# Reading a minibinder's interface with an actinomycete transcriptional regulator

The starting design was a helical minibinder of 94 residues, set against a transcriptional regulator from Actinomycetes, or possibly one domain of it.

Target sequence: MTTYTAKVERSGDRCAVAVPQVSGLFTQGRNLVEEKDKLRRALELYPEIETDPDTAEVVIQMDTPRGEEAATAIARNRALVVEKEAAAAAMVRAARHLVDRGLAYCDTAVLLGISHQRVAQLIYG

Starting binder: SSPIEAFLNEMRYYFRKLGLLPQVIRKADSELNTYLTEAFKGEAEGDKELALKALLAVFNISVIVAGLSKEEAFEIFRNYFSEELVSRVKKARQ

The predicted pose of the binder on its target:
Amino acid sequence: MTTYTAKVERSGDRCAVAVPQVSGLFTQGRNLVEEKDKLRRALELYPEIETDPDTAEVVIQMDTPRGEEAATAIARNRALVVEKEAAAAAMVRAARHLVDRGLAYCDTAVLLGISHQRVAQLIYG
Amino acid sequence: SSPIEAFLNEMRYYFRKLGLLPQVIRKADSELNTYLTEAFKGEAEGDKELALKALLAVFNISVIVAGLSKEEAFEIFRNYFSEELVSRVKKARQ
Repeated sequence: MTTYTAKVERSGDRCAVAVPQVSGLFTQGRNLVEEKDKLRRALELYPEIETDPDTAEVVIQMDTPRGEEAATAIARNRALVVEKEAAAAAMVRAARHLVDRGLAYCDTAVLLGISHQRVAQLIYG
Repeated sequence: SSPIEAFLNEMRYYFRKLGLLPQVIRKADSELNTYLTEAFKGEAEGDKELALKALLAVFNISVIVAGLSKEEAFEIFRNYFSEELVSRVKKARQ
């Protein structure tokens, strides 16, 4: 999988888009979803660079304060998802360790701040 | 006017038709001028590979930026380049 950076400059109701990694690959459009698809399709004209355009990843990079604010918000949201997954895994490990040490499910639930039913779900399933 | 300027004028019709942003037009003009120069130089000097690579770059911009169909691009190219060179571009791009 190859990742291409699409540098986007908004101008009114349209965006100018360029892929600096690929000479000659630039376009414009009205929305970013359409532009990502256009760029992926256009890679078909560059077989020397991209052998499988359907697997190419196009990442949008905006050059304005509004684009940077959106990128920051997206990054914060992605970090939250990662931490939520890590917390879920930590709960499973903690529940298993407590029960393996002989703690009753209800006491385990009190310690973890979850329901007795939830402890059973974490351990079995 | 030069063949490069004539080609660019034909492309500007399509740029206007698509309503391209000024920065996109400027980039297209600059890149087309570079590749057209290389393509004409390659043909004049008998450097078939330079001519082919350069005209393939012009083809990509014509289709991607100017919105031409492949057939429309080939028709325009026939006015500026040898049939042999255009045929090689056609084969390379189906």

The binder's loop, around L21, lay against target strand residues S11, R14, A16 and Q28. Its helix 2 ran past target F26 and hydrogen-bonded to target S23 and G24, while helix 3 reached target L45 and Y46. All structures here were modelled, so every effect on binding is a prediction, not a measurement. Each candidate carried binder mutations made on the incumbent, the best design up to that point.

## The edges of the interface

L18P was predicted to destabilize the complex severely. At the end of helix 1, the leucine had only grazed target R14 and Q28, yet with proline no reliable binding pose emerged. Proline lacks a backbone NH and restricts the chain, so it may have distorted the approach to the binding loop.

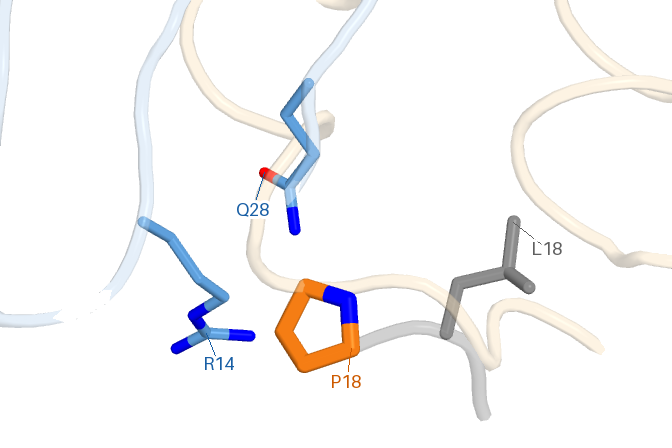
L18P laid onto the earlier design's pose near target R14 and Q28, with the old side chain gray, the new one orange and target residues blue. These views use one predicted model apiece and draw its polar contacts as dashes; the text goes by what most predictions agree on, which may be fewer bonds.

L18A with R93K left the modelled interaction essentially unchanged. Alanine still brushed target Q28, while lysine in helix 5 kept the hydrogen bond to the target L45 backbone but stopped leaning on that residue. Position 18 apparently did not need leucine's bulk, which points to proline's backbone effect as the earlier problem.

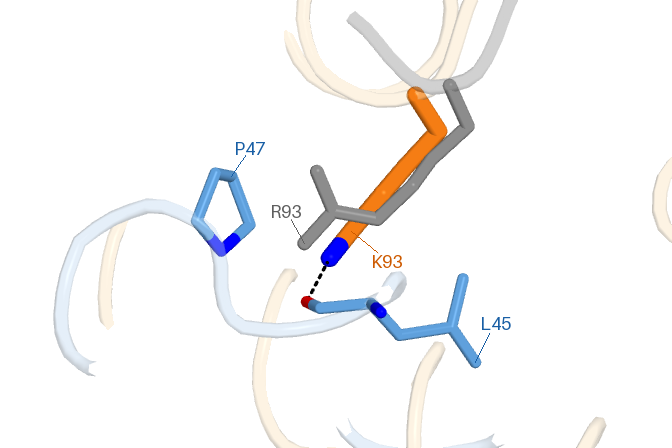
R93K beside target L45 and P47.

## The target's strands and the surface around L45

K27W was predicted to stabilize the complex and became the incumbent. In helix 2, lysine had rested against target F26 alone, whereas tryptophan spread across target E9, A16, V17, A18 and F26. Its broad ring probably suited this flat, largely nonpolar strand surface, even though binder V24 and A28 eased away from target F26.

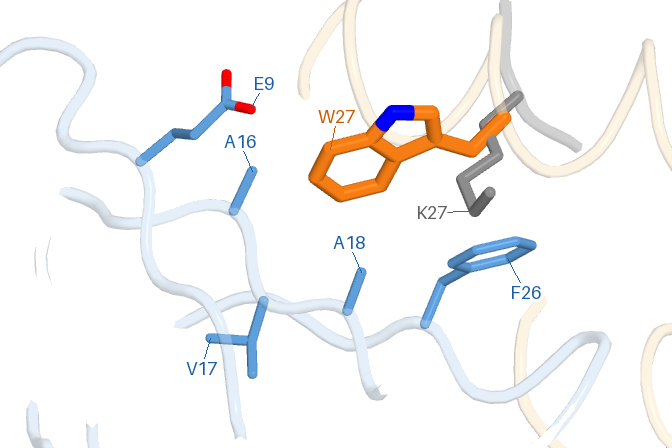
K27W with target E9, A16, V17, A18 and F26.

With N60R, the modelled interaction got stronger again, and this mutation was also carried forward. Arginine in helix 3 kept asparagine's hydrogen bond to the target L45 backbone and its contact with target Y46. It also lay along target L45 and formed a salt bridge with target E48, plausibly benefiting from both length and positive charge.

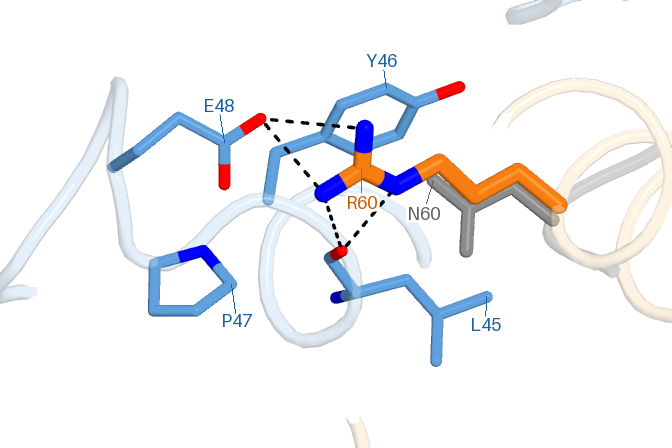
N60R with target L45, Y46, P47 and E48.

## The binder's loop and helix 2

L21Y made the modelled interaction much weaker. Tyrosine kept the backbone hydrogen bond to target Q28 and most of leucine's neighbours, but lost target S11, and binder G19 lost its backbone hydrogen bond to target R14. The larger ring may have nudged the loop out of place.

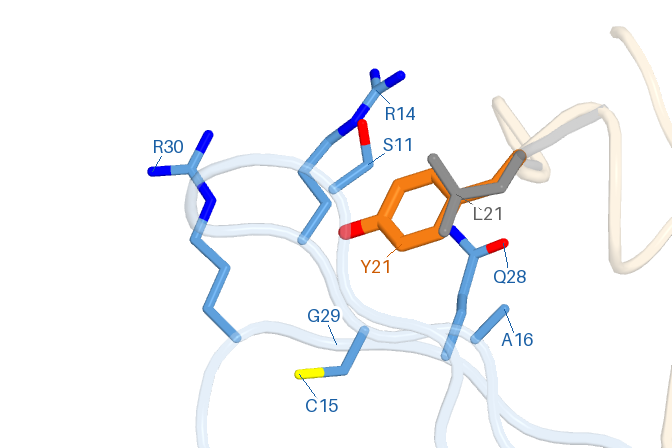
L21Y among target S11, R14, C15, A16, Q28, G29 and R30.

E31R was predicted to destabilize the complex sharply. Arginine still hydrogen-bonded to target S23 and touched target F26, but glutamate's bond to the target G24 backbone disappeared. A carboxylate can accept a hydrogen bond from a backbone NH, a role that arginine's side chain is unlikely to fill.

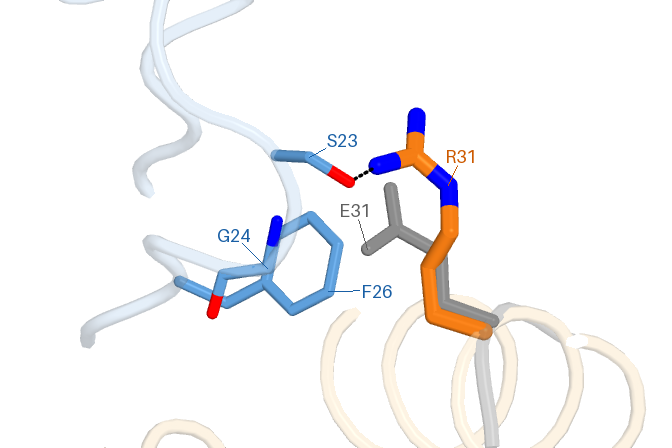
E31R beside target S23, G24 and F26.

For L20Y, the modelled interaction got far weaker. Both leucine and tyrosine sat against target Q28 from this loop position, so the contacts do not explain the loss.

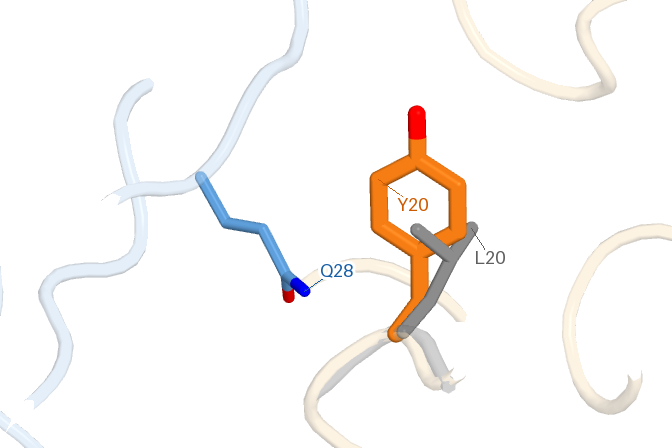
L20Y beside target Q28.

Together, A28L and I61L were predicted to destabilize the complex greatly. L28 pressed on target F26, which alanine had scarcely reached, and L61 retained isoleucine's contact with target G24. Nearby, binder W27 lost target E9, while binder E31 and Y35 lost their hydrogen bonds to target G24 and S23, respectively. Crowding may have shifted helix 2, but the pairing prevents blaming either mutation alone.

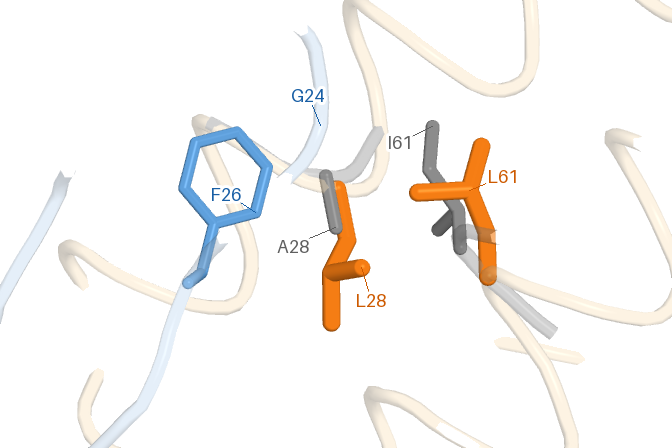
I61L and A28L with target G24 and F26.

## Helix 3, the loop and the contact with target F26

R60H weakened the modelled interaction. Histidine preserved the hydrogen bond to the target L45 backbone and the contact with target Y46, but gave up the packing against target L45 and the salt bridge to target E48. Binder R93 picked up a bridge to that glutamate, apparently without compensating. Like asparagine, histidine probably lacked arginine's reach and dependable charge.

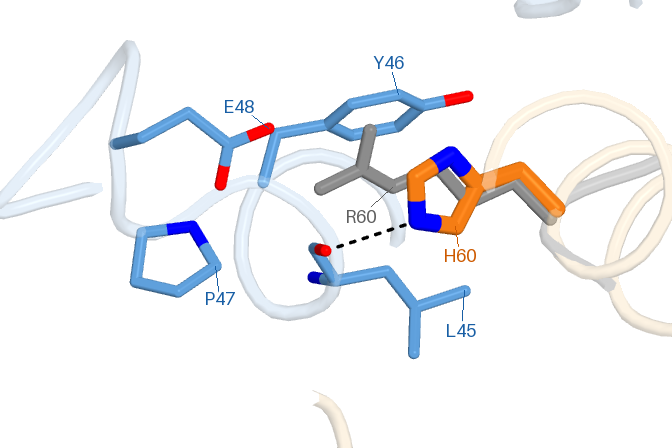
R60H with target L45, Y46, P47 and E48.

A large predicted destabilization followed L21S. Leucine had nestled among target S11, R14, C15, A16 and Q28, whereas the serine candidate yielded no trustworthy pose. Taken with the tyrosine result, this suggests a site that needs nonpolar bulk, but only a moderate amount.

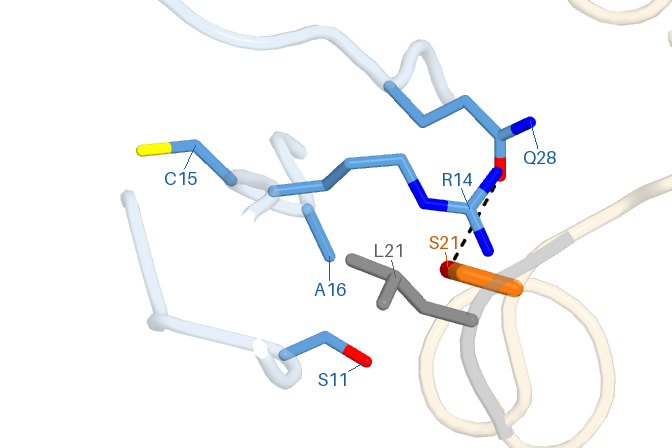
L21S with target S11, R14, C15, A16 and Q28.

A28V was predicted to destabilize the complex. Valine made fuller contact with target F26 than alanine had, so extra contact alone was no advantage. Both candidates that enlarged position 28 fared worse, hinting at limited room, although no other contacts changed here to confirm it.

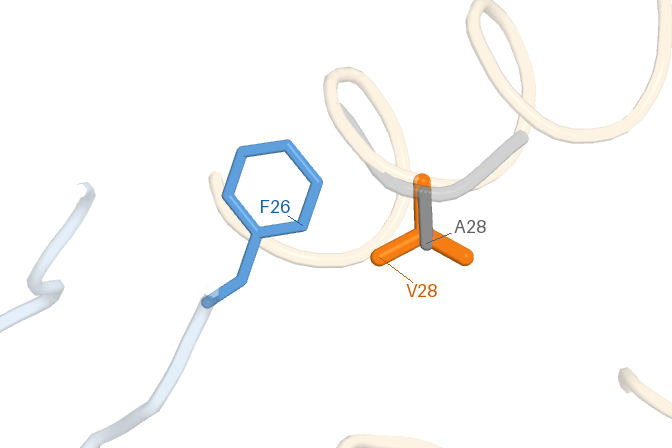
A28V beside target F26.

## Around the rim and outside it

Combining A57I and R93L strengthened the modelled interaction, and the pair entered the incumbent. In helix 3, isoleucine reached target S23, where alanine had made no lasting target contact. L93 merely skimmed target L45, giving up arginine's closer packing and its hydrogen bond, by then to the target E44 backbone. Hydrogen bonds from binder G19 to target Q28 and from binder E31 to target S23 also went. The new isoleucine contact may have helped, but neither mutation was tested alone.

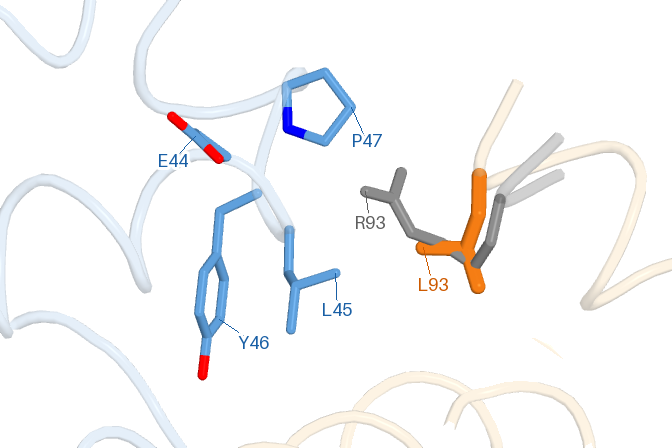
R93L near target E44, L45, Y46 and P47.

L55A had no appreciable effect on the predicted stability of the complex and was not kept. Neither side chain at this helix 3 position made sustained contact with the target.

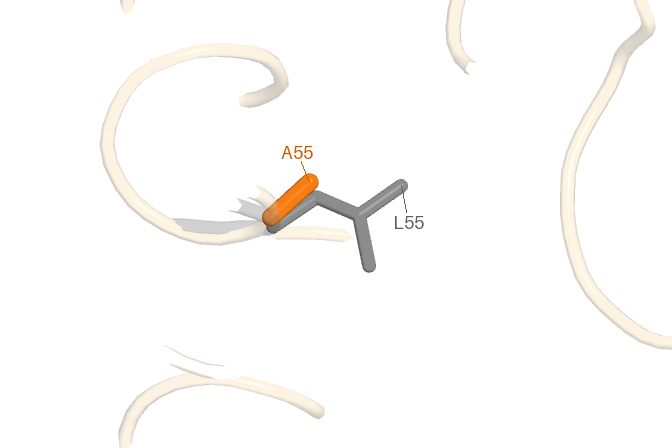
L55A, with no target residue close enough to be drawn.

The modelled interaction held about level with L21I and D29E, so the incumbent stayed. Isoleucine reproduced leucine's contacts, including the backbone hydrogen bond to target Q28, although binder Q23 lost touch with target A16. Position 29 in helix 2 remained clear of the target. The result fits a preference for a medium aliphatic side chain at position 21.

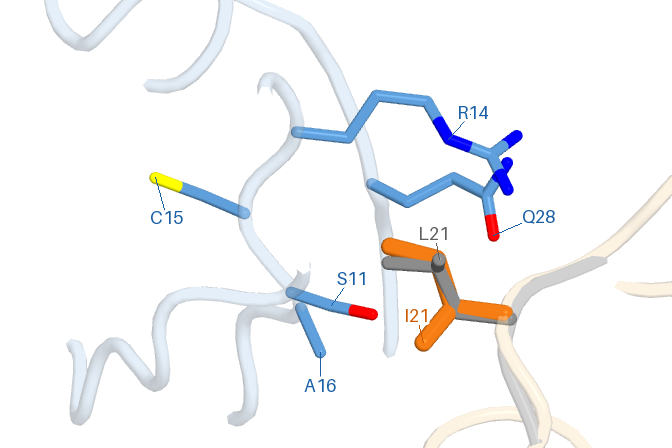
L21I among target S11, R14, C15, A16 and Q28.

## Along helix 2

E31F made the modelled interaction far weaker. Phenylalanine lay against target S23, G24 and F26 but could not make glutamate's hydrogen bond to the target G24 backbone, and binder Y35 lost its bond to target S23. Both replacements at position 31 removed the backbone bond, making it a likely reason that glutamate fared better.

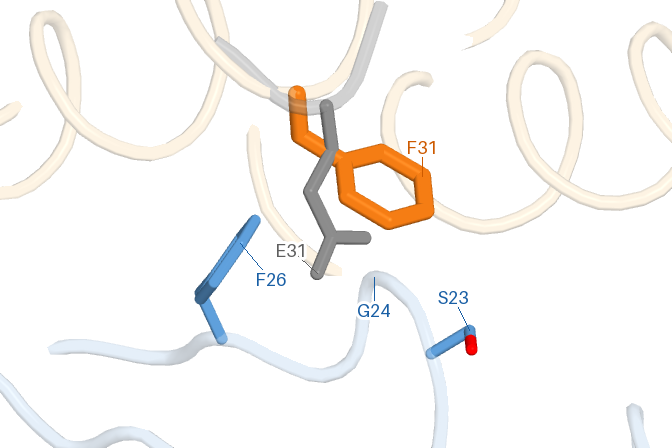
E31F beside target S23, G24 and F26.

G42A was predicted to be roughly neutral for the complex and was not adopted. Binder position 42 had no persistent target contact either way. Binder Y35 lost its hydrogen bond to target S23, suggesting that this bond alone mattered little.

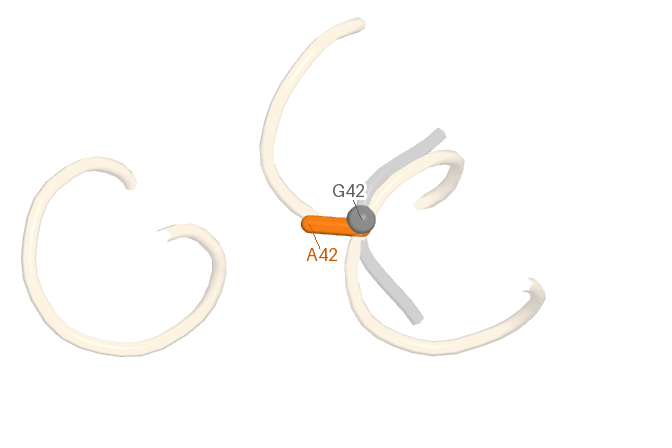
Binder mutation G42A, with no target residue near enough to be drawn.

## What this target wants from a binder

The best design carried K27W, A57I, N60R and R93L. Its interface was modelled with confidence, and its predicted interaction was far stronger than that of the starting design.

Final binder: SSPIEAFLNEMRYYFRKLGLLPQVIRWADSELNTYLTEAFKGEAEGDKELALKALLIVFRISVIVAGLSKEEAFEIFRNYFSEELVSRVKKALQ

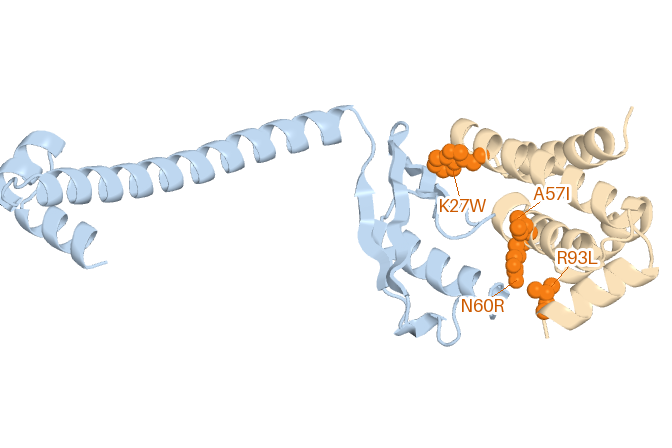
The whole final complex, with the target pale blue, the binder pale orange and side chains that differ from the start as orange spheres.

The predictions favor a medium aliphatic side chain at binder position 21, set among the target's strand residues, and a broad aromatic at 27, spanning target A16 to F26. They favor glutamate at 31 for the target G24 backbone, and a long, positive side chain at 60 to lie along target L45 and reach E48. Isoleucine at 57 and leucine at 93 are supported only as a pair. Binder V63, I64 and V65 supplied nonpolar contacts around target L45, Y46 and F26, but were never varied.

The predictions argue against proline at binder position 18, tyrosine at 20, tyrosine or serine at 21, enlarging the alanine at 28, and trading away the backbone hydrogen bond at 31, even for more packing.